# Swapping residues in an antibody against a putative pterin-4-alpha-carbinolamine dehydratase

Target, putative pterin-4-alpha-carbinolamine dehydratase (possibly one domain of it): MEDFEKEIKDLAGWEKVENKLKKDFKFKDFIEAFSFVTRIALISEKMNHHPDITISYNSVHIDLTTHDINSVSKNDIILAGKIEELI

Starting antibody, heavy then light variable domain, each chain numbered sequentially: VH: EVQLVESGGGLVQPGGSLRLSCAASGFTEEDAYTNWVRQAPGKGLEWVSYISSSGSSKYYADSVKGRFTISRDNAKNSLYLQMNSLRAEDTAVYYCARESYEWVGIRHFSIMKYWGQGTLVTVSS VL: DIVMTQSPLSLPVTPGEPASISCRSSQSLLSSNGYNYLDWYLQKPGQSPQLLIYLASNRASGVPDRFSGSGSGTDFTLKISRVEAEDVGVYYCMQDYRLYTFGQGTRLEIK

The two are predicted to dock like this:
């Protein structure tokens, strides 16, 4: 069973909390935050792996988990990495 | 200018306790993974423990599990190591070492980069 | 636990000549992401360790280009193309694949 401890440590600002991989993002305004979420949606559909996303004005909160194992999987790590590439 | 300063070292008898502190200053980035690394006199480096940026994840070398506890107070920019049930083999200079994100292409990696000057712990009767 | 083994443990070098230090791990440090989780440190006399090389081959900021790292999997090498007096100290490899483990150190001295 992999714990992904090193992989999570390499993802700046991401932390594992209660079997979820989490990060908060801050943007200049609502338009940039919403645009970011839209780009995440495209990547998520291509991967068939979907985060929980919360937008509050210029802030975006992202939770990643894999329900089958009720924990963080390699797909969560990959998606977090792809989200970081959008920045 | 970034700086890490360890304190709390000293002489203690076997079975005793000490609490080490590391004060960070000058870092513009928010909190980072931070480590304790020790070096026995005339010996090599040995990793002891690290703690995640928020303090939510803590890891220990097998040689110290159950005896040492790492913690942090991000409001004070401080890292701590509570050392209990000390043994002669715990005698060492203890370094605080802070990680930094370094880029390789479009990826970044958390790398142990900044080190303090160390604080000496001597466990002797 | 991943064991790191360095050779040689003592390395006397004439100034201006090259030096080479070997580091071997008990398990592969090559991750599925394609990177080797192996770093090199120098501890000069009386000083704290300083980062030289990260991820097998990347020089840290401020490290002279006479230092280079190479290798993959279990076998890694640090090379100094022309040793200078300021290069004396103890060189450590460290694995960063699962927690951290240092090698025993290689003491580089000018003869």
């Amino acid at each position: 069973m992999e714990d992904f401890e090193k992989e999570i440590k390499d993802l700046a600002g991401w932390e594992k909390v209660e079997n979820k991989l989490k990060k908060d993002f801050k943007f200049k305004d609502f338009i940039e935050a919403f645009s970011f979420v839209t780009r995440i949606a495209l990547i998520s559909e291509k991967m068939n792996h979907h985060p929980d996303i919360t937008i509050s004005y210029n802030s975006v909160h992202i939770d990643l988990t894999t329900h089958d194992i009720n924990s963080v999987s390699k797909n969560d790590i990959i998606l977090a990495g792809k989200i970081e590439e959008l920045i | 200018e970034v700086q890490l300063v360890e304190s709390g070292g000293g002489l203690v008898q076997p079975g005793g306790s000490l609490r080490l502190s590391c004060a960070a200053s000058g870092f513009t980035e928010e909190d980072a993974y931070t480590n304790w690394v020790r070096q026995a006199p005339g010996k090599g480096l040995e990793w002891v423990s690290y703690i995640s940026s928020s303090g939510s994840s803590k890891y220990y070398a097998d040689s110290v599990k159950g005896r040492f506890t790492i913690s942090r107070d991000n409001a004070k920019n401080s890292l701590y190591l509570q050392m209990n049930s000390l043994r002669a083999e715990d005698t060492a200079v203890y370094y605080c070492a802070r990680e930094s994100y370094e880029w390789v292409g479009i990826r970044h990696f958390s790398i142990m980069k900044y080190w303090g000057q160390g604080t000496l712990v001597t466990v002797s009767s | 636990d991943i064991v790191m083994t360095q050779s040689p443990l003592s390395l006397p070098v004439t100034p201006g000549e090259p030096a080479s230090i070997s580091c071997r791990s008990s398990q592969s440090l090559l991750s599925s992401n394609g990177y080797n989780y192996l770093d090199w440190y120098l501890q000069k006399p009386g000083q704290s360790p300083q980062l030289l090389i990260y991820l097998a081959s990347n020089r840290a900021s401020g490290v002279p280009d006479r230092f280079s790292g190479s290798g993959s999997g279990t076998d890694f090498t640090l090379k100094i193309s022309r040793v200078e007096a300021e290069d004396v100290g103890v060189y450590y490899c460290m694995q960063d694949y699962r927690l951290y483990t240092f090698g025993q150190g290689t003491r580089l001295e000018i003869k």

Every structure and binding effect described here was computed by a model; none of it was measured at the bench.

## Heavy phenylalanine 109 to arginine

This swap, in the third heavy-chain loop, is predicted to be neutral, so the starting antibody remained the best design so far. Heavy Phe109 had rested against the target's Asp10, and heavy Arg109 did the same. Heavy Ser56 also picked up a hydrogen bond to target Glu15. Arginine's positive charge should suit an aspartate, but no salt bridge formed in the model, which may be why the swap gained so little.

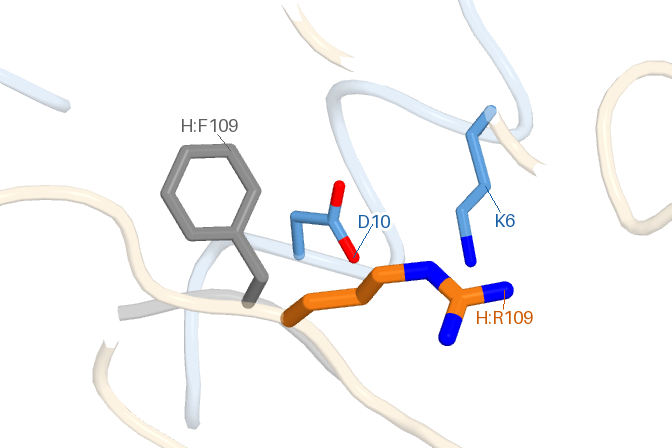
Close-up of heavy Phe109 to Arg near target Lys6 and Asp10, with the old side chain gray, the new one orange and the target's residues blue. These views use one predicted model apiece and draw its polar contacts as dashes; the text counts only contacts that most of the models share.

## Heavy phenylalanine 109 to tyrosine

At the same position, tyrosine was also predicted to leave binding essentially unchanged, and the starting antibody stayed in front. The new ring leaned on target Lys6 instead of Asp10. Heavy Ser56 gained a hydrogen bond to Glu15, while light Tyr37 lost its hydrogen bond to Asp10 and light Asp96 lost its packing against Lys6. These gains and losses may roughly have cancelled. With arginine and tyrosine both tolerated, this position looks permissive.

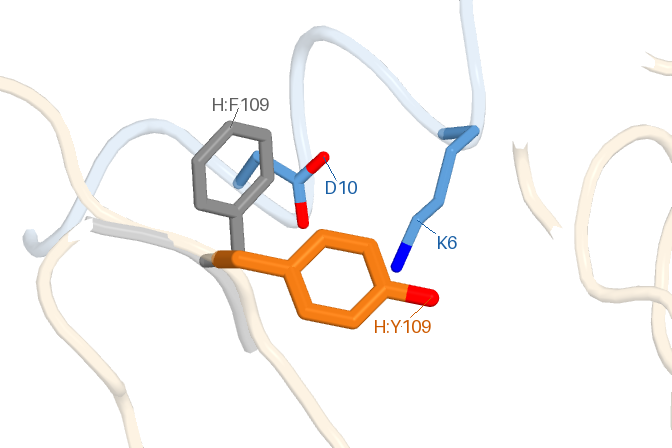
Close-up of heavy Phe109 to Tyr near target Lys6 and Asp10.

## Heavy serine 53 to isoleucine, with light serine 32 to lysine

Together these two swaps are predicted to be neutral, and the best design so far did not change. Heavy Ser53, in the second heavy-chain loop, had only grazed target Glu15; as isoleucine it made a hydrogen bond to Glu15 through its own backbone. Heavy Ser52 and Ser56 gained hydrogen bonds to Glu15 too. In the first light-chain loop, Ser32 had hydrogen bonded to target Lys74, and the swap put a second positive charge near that lysine. Repulsion there may have offset the heavy-chain gains, but the pair was not tested apart.

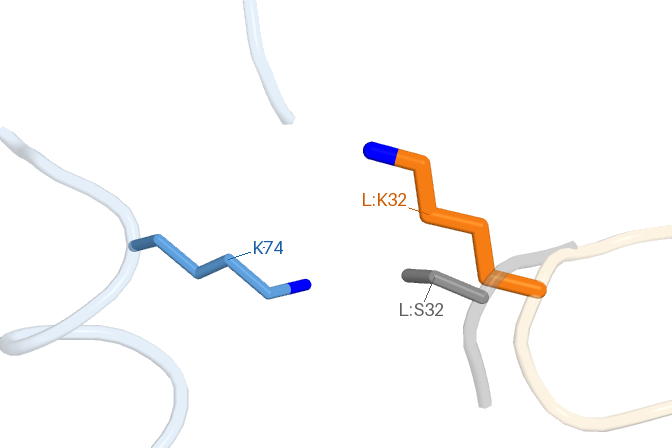
Close-up of light Ser32 to Lys near target Lys74.

## Light arginine 98 to tyrosine

This mutant, changed in the third light-chain loop, came out predicted neutral, and the starting antibody was kept. Light Arg98 had made only slight contact with target Asp3, and Tyr98 did little more, touching Asp3 and Glu5 lightly. Elsewhere, heavy Ser56 gained a hydrogen bond to Glu15, heavy Tyr59 gained one to Asp3, and light Asp96 gained a salt bridge with Lys9. Those additions look favorable on paper, and the contacts do not explain why they brought no predicted improvement.

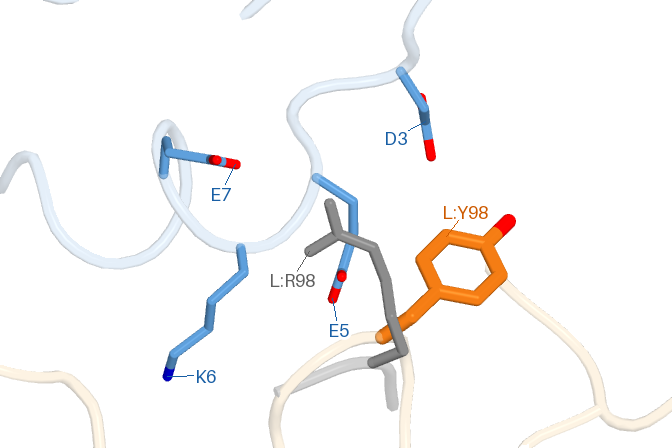
Close-up of light Arg98 to Tyr near target Asp3, Glu5, Lys6 and Glu7.

## Heavy tyrosine 50 to tryptophan, with light leucine 99 to phenylalanine

The double mutant is predicted to be strongly deleterious, so neither swap was carried forward. Heavy Tyr50, at the start of the second heavy-chain loop, had hydrogen bonded to target Glu5. Light Leu99 had lain close to Glu5 without a firm contact. The model could not place this mutant on the target with any certainty, so there are no reliable new contacts to read. Both swaps add aromatic bulk, and crowding is a possible cause, but this result alone cannot say which one did the damage.

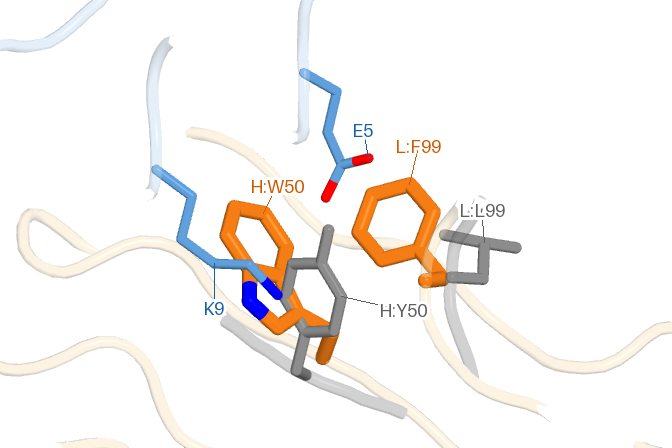
Close-up of heavy Tyr50 to Trp and light Leu99 to Phe near target Glu5 and Lys9, with the mutant laid onto the earlier design's pose.

## Heavy tyrosine 59 to valine

Replacing this second-loop tyrosine is predicted to have no real effect on binding, and the starting antibody still led. Heavy Tyr59 had packed against target Glu5, whereas Val59 made no lasting contact with the target. Light Asp96 also stopped packing on Lys6, while heavy Ser56 gained a hydrogen bond to Glu15. Since an acidic side chain is not a natural partner for a greasy or aromatic surface, the original packing may have contributed little.

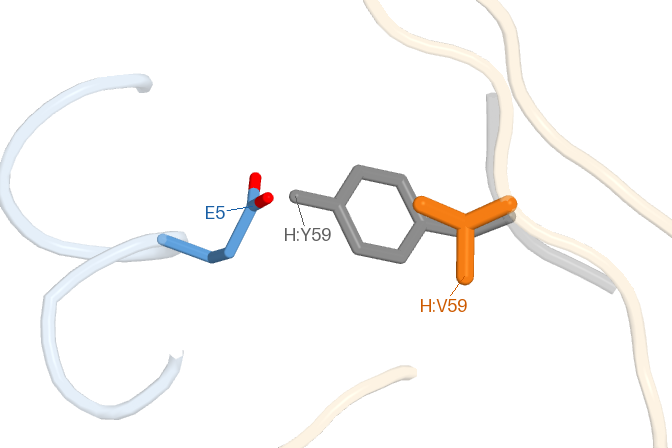
Close-up of heavy Tyr59 to Val near target Glu5.

## Heavy serine 57 to asparagine

This swap is predicted to be beneficial, and the mutant became the best design so far. Heavy Ser57, in the second heavy-chain loop, had made no steady contact with the target. Asn57 used its side chain to hydrogen bond to the backbone of target Lys16. Nearby, heavy Ser52 and the backbone of heavy Ser53 gained hydrogen bonds to Glu15. The mutant lost the backbone hydrogen bond from heavy Ser110 to Lys6 and the packing of light Asp96 on Lys6. The likely reason for the gain is that asparagine is longer than serine and still polar, so it could engage the target where serine did not.

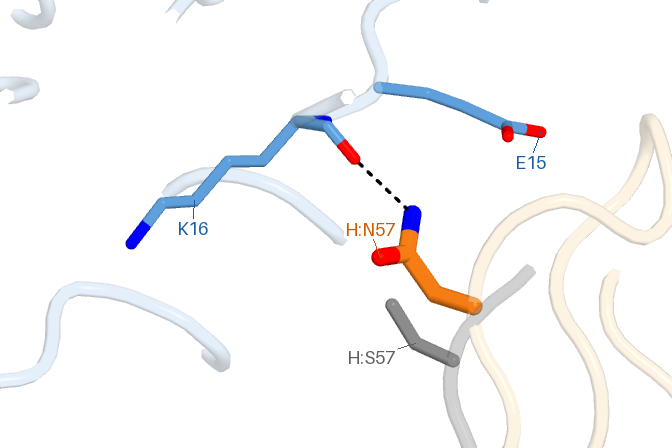
Close-up of heavy Ser57 to Asn near target Glu15 and Lys16.

## Heavy tyrosine 50 to tryptophan

On its own, now in the design carrying heavy Asn57, this swap is predicted to diminish binding severely. The Asn57 design therefore stayed the best. Tyr50 had again been hydrogen bonded to target Glu5, and again the model found no trustworthy placement for the tryptophan mutant. This shows that the heavy-chain swap is enough to cause the predicted collapse without any light-chain change. Tryptophan is larger than tyrosine and lacks its hydroxyl group, and either difference could be to blame.

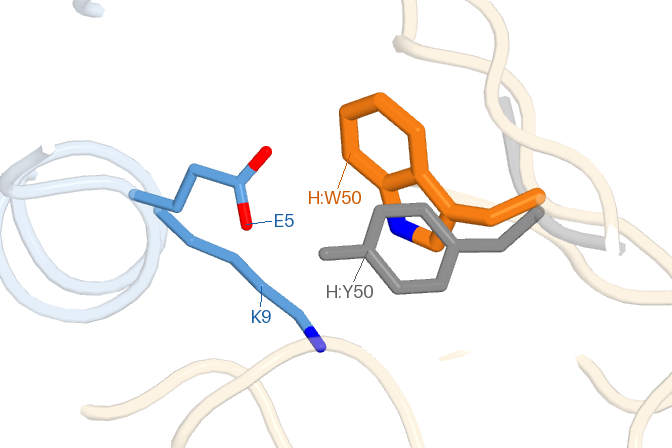
Close-up of heavy Tyr50 to Trp near target Glu5 and Lys9.

## Heavy serine 56 to threonine

Here the prediction was neutral, and the Asn57 design held its place. Heavy Ser56 had brushed against target Glu15 and Val17; Thr56 touched the same two residues and Lys16, all lightly. Heavy Ser110 regained a backbone hydrogen bond to Lys6. Threonine keeps serine's hydroxyl and adds only a methyl group, so a small effect is unsurprising.

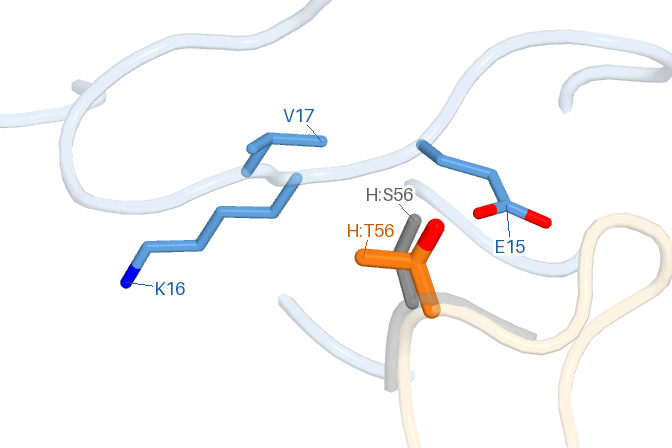
Close-up of heavy Ser56 to Thr near target Glu15, Lys16 and Val17.

## Heavy serine 54 to lysine

This swap is predicted to boost binding, and the mutant, with Asn57 retained, became the best design so far. Heavy Ser54 had bonded to target Glu15 through both its backbone and its side chain. Lys54 kept the backbone hydrogen bond and packed its longer side chain against Glu15. Heavy Ser56 also came into closer play, gaining packing and both backbone and side-chain hydrogen bonds to the same glutamate. The probable benefit is charge: a positive lysine beside a negative glutamate, even though the model showed no formal salt bridge.

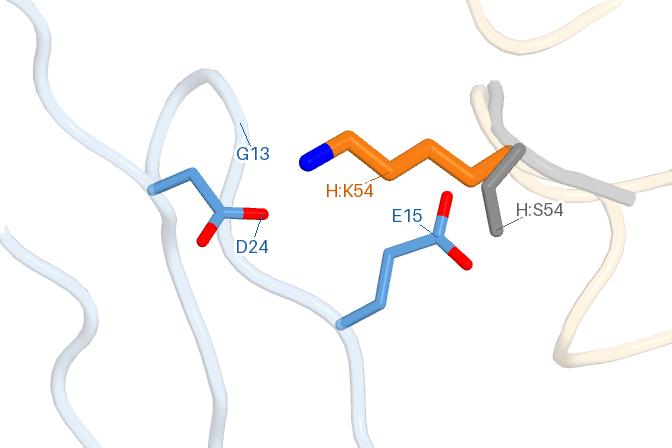
Close-up of heavy Ser54 to Lys near target Gly13, Glu15 and Asp24.

## Heavy methionine 112 to isoleucine, with light arginine 98 to serine

The pair is predicted to be neutral, so the design with Lys54 and Asn57 carried on. Neither heavy Met112, in the third heavy-chain loop, nor light Arg98 had a steady contact with the target in that design, and neither replacement gained one. With no contact made or broken, little change was to be expected. Because the swaps came together, small opposing effects cannot be excluded.

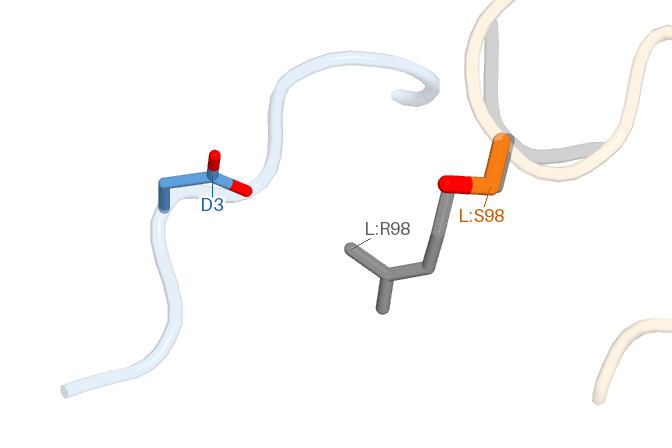
Close-up of light Arg98 to Ser near target Asp3.

## Heavy serine 110 to glutamine

This mutant is predicted to be deleterious, and the best design so far was left as it was. Heavy Ser110, in the third loop, had packed on target Lys9 and made a backbone hydrogen bond to Asp10. Gln110 still packed on Lys9 and used its side chain to hydrogen bond to that residue's backbone, but the bond to Asp10 was gone. Neighbors suffered as well: heavy Tyr101 lost its hydrogen bond to the Lys9 backbone and its packing on Asp10, and heavy His108 lost its hydrogen bond to the Asp10 backbone. Heavy Asn57 gained packing on Lys16, which evidently did not compensate. Glutamine's greater size probably disturbed a closely fitted loop.

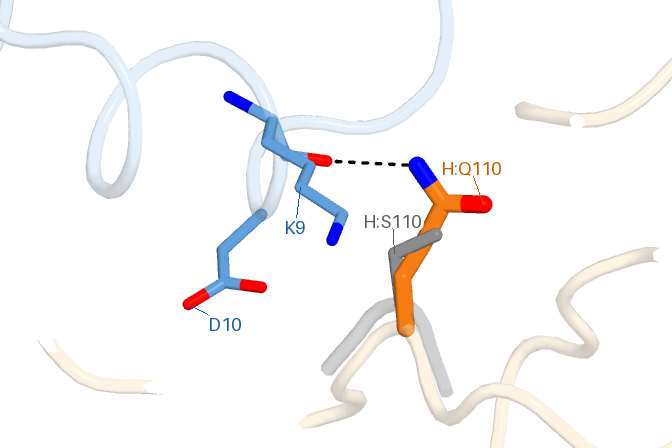
Close-up of heavy Ser110 to Gln near target Lys9 and Asp10.

## Heavy histidine 108 to asparagine, with light aspartate 96 to threonine

Together these swaps are predicted to be beneficial, and both joined Lys54 and Asn57 in the new best design so far. Heavy His108 had hydrogen bonded to the backbone of target Asp10, while Asn108 only skimmed Asp10 and Ala12. Light Asp96 had formed a salt bridge with Lys6; Thr96 replaced it with a hydrogen bond from its own backbone. Judged by those two sites alone, the result is surprising. Gains appeared elsewhere, with heavy Tyr50 packing on Glu5 and heavy Tyr101 on Leu11, and these may account for it. Which swap helped remains unknown.

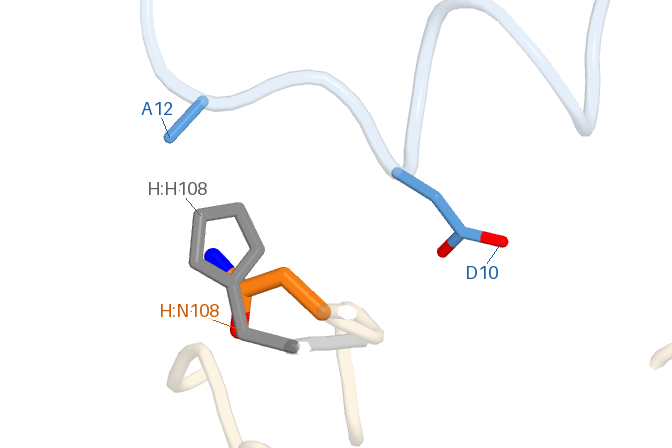
Close-up of heavy His108 to Asn near target Asp10 and Ala12.

## Heavy serine 56 to asparagine

Asparagine here is predicted to be neutral, so Ser56 was retained. Both residues made backbone and side-chain hydrogen bonds to target Glu15. The difference lay in the packing, which moved from Glu15 to Val17. Light Arg98 also gained a salt bridge with Glu5, without a predicted benefit overall. Since serine and asparagine are both small and polar, either could plausibly serve Glu15.

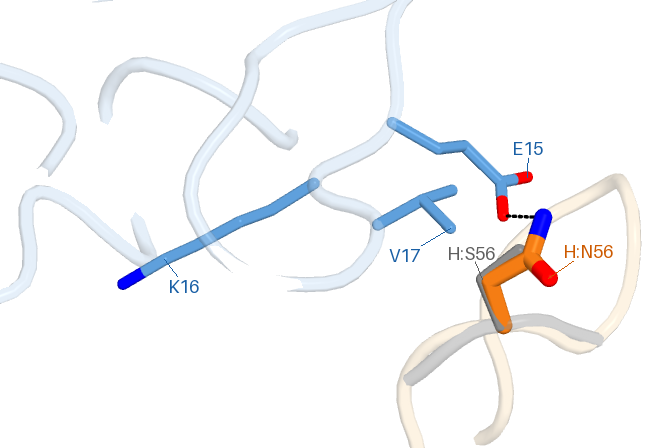
Close-up of heavy Ser56 to Asn near target Glu15, Lys16 and Val17.

## Heavy glutamate 99 to aspartate

Shortening this acid in the third heavy-chain loop is predicted to improve binding, and the mutant became the best design so far. Glu99 had formed a salt bridge with target Lys9, and Asp99 preserved it. In addition, heavy Ser110 gained a hydrogen bond to Lys9. The shorter side chain keeps the needed negative charge and may let the neighboring serine share the lysine.

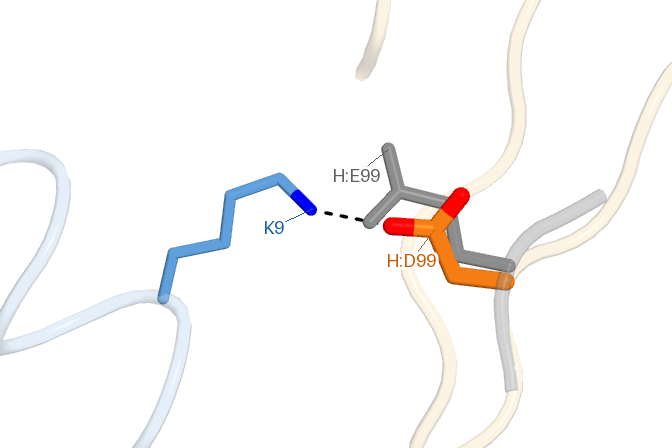
Close-up of heavy Glu99 to Asp near target Lys9.

## Heavy serine 52 to arginine

This swap is predicted to be deleterious, and the Asp99 design was kept. Heavy Ser52, in the second heavy-chain loop, had hydrogen bonded to and packed on target Glu15. Arg52 turned to other partners, its side chain hydrogen bonding to the backbones of Ile8, Leu11 and Trp14. Heavy Asp31 gained a hydrogen bond to the Gly13 backbone, and heavy Phe109 packed on Asp10. Against that, heavy Ser53, Lys54 and Ser56 all lost their backbone hydrogen bonds to Glu15. The bulky arginine probably cost more by disrupting that cluster than its new bonds returned.

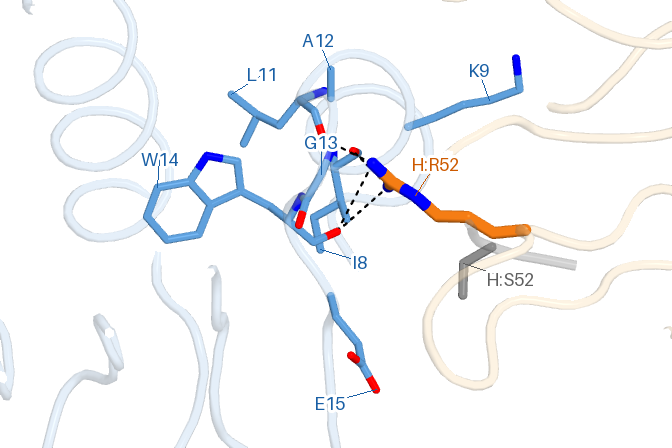
Close-up of heavy Ser52 to Arg near target Ile8, Lys9, Leu11, Ala12, Gly13, Trp14 and Glu15.

## The overall best design

The best design overall carries heavy Lys54, Asn57, Asp99 and Asn108 and light Thr96, and is predicted to bind far better than the starting antibody.

Best antibody, heavy then light variable domain: VH: EVQLVESGGGLVQPGGSLRLSCAASGFTEEDAYTNWVRQAPGKGLEWVSYISSKGSNKYYADSVKGRFTISRDNAKNSLYLQMNSLRAEDTAVYYCARDSYEWVGIRNFSIMKYWGQGTLVTVSS VL: DIVMTQSPLSLPVTPGEPASISCRSSQSLLSSNGYNYLDWYLQKPGQSPQLLIYLASNRASGVPDRFSGSGSGTDFTLKISRVEAEDVGVYYCMQTYRLYTFGQGTRLEIK

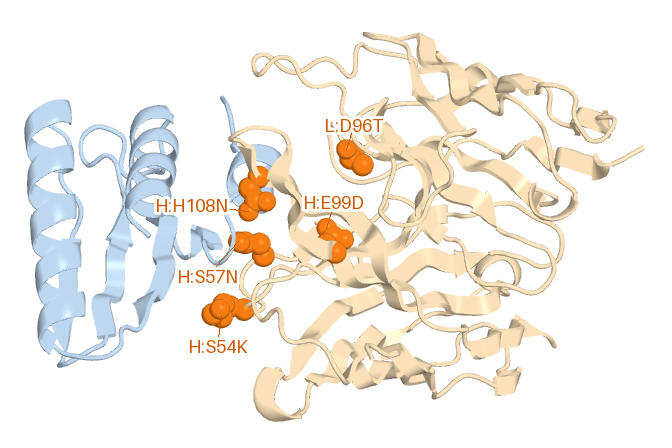
The whole final complex, with the target pale blue, the binder pale orange and the side chains that differ from the start shown as orange spheres.

## What this target wants from a binder

The predictions favor a heavy-chain-led interface built around two charged target residues, Glu15 and Lys9. For Glu15, they favor small polar residues at heavy 52, 53 and 56, with lysine at 54. Serine, threonine and asparagine scored alike at 56, while arginine at 52 was predicted to hurt. Isoleucine at 53 was tolerated, though only tested alongside a light-chain swap. Next door, asparagine at heavy 57 is favored for reaching the Lys16 backbone.

For Lys9, the predictions favor a negative charge at heavy 99, aspartate over glutamate, and a small serine at heavy 110, where glutamine was worse. Heavy Tyr101 stayed throughout and contacts Lys9, Asp10, Leu11 and Ala12 in the best design, but no swap tested it directly. Heavy Tyr50, beside Glu5, should be left alone: tryptophan there was predicted to be ruinous both times.

Other positions seem more forgiving. Heavy 109 accepted arginine or tyrosine, heavy 59 accepted valine, and light 98 accepted tyrosine, as well as serine when paired with another swap. Asparagine at heavy 108 and threonine at light 96 are favored only as a pair. The main thing to avoid, on these predictions, is extra bulk at heavy 50, 52 or 110. A new hydrogen bond there is a poor trade if it unsettles the neighbors.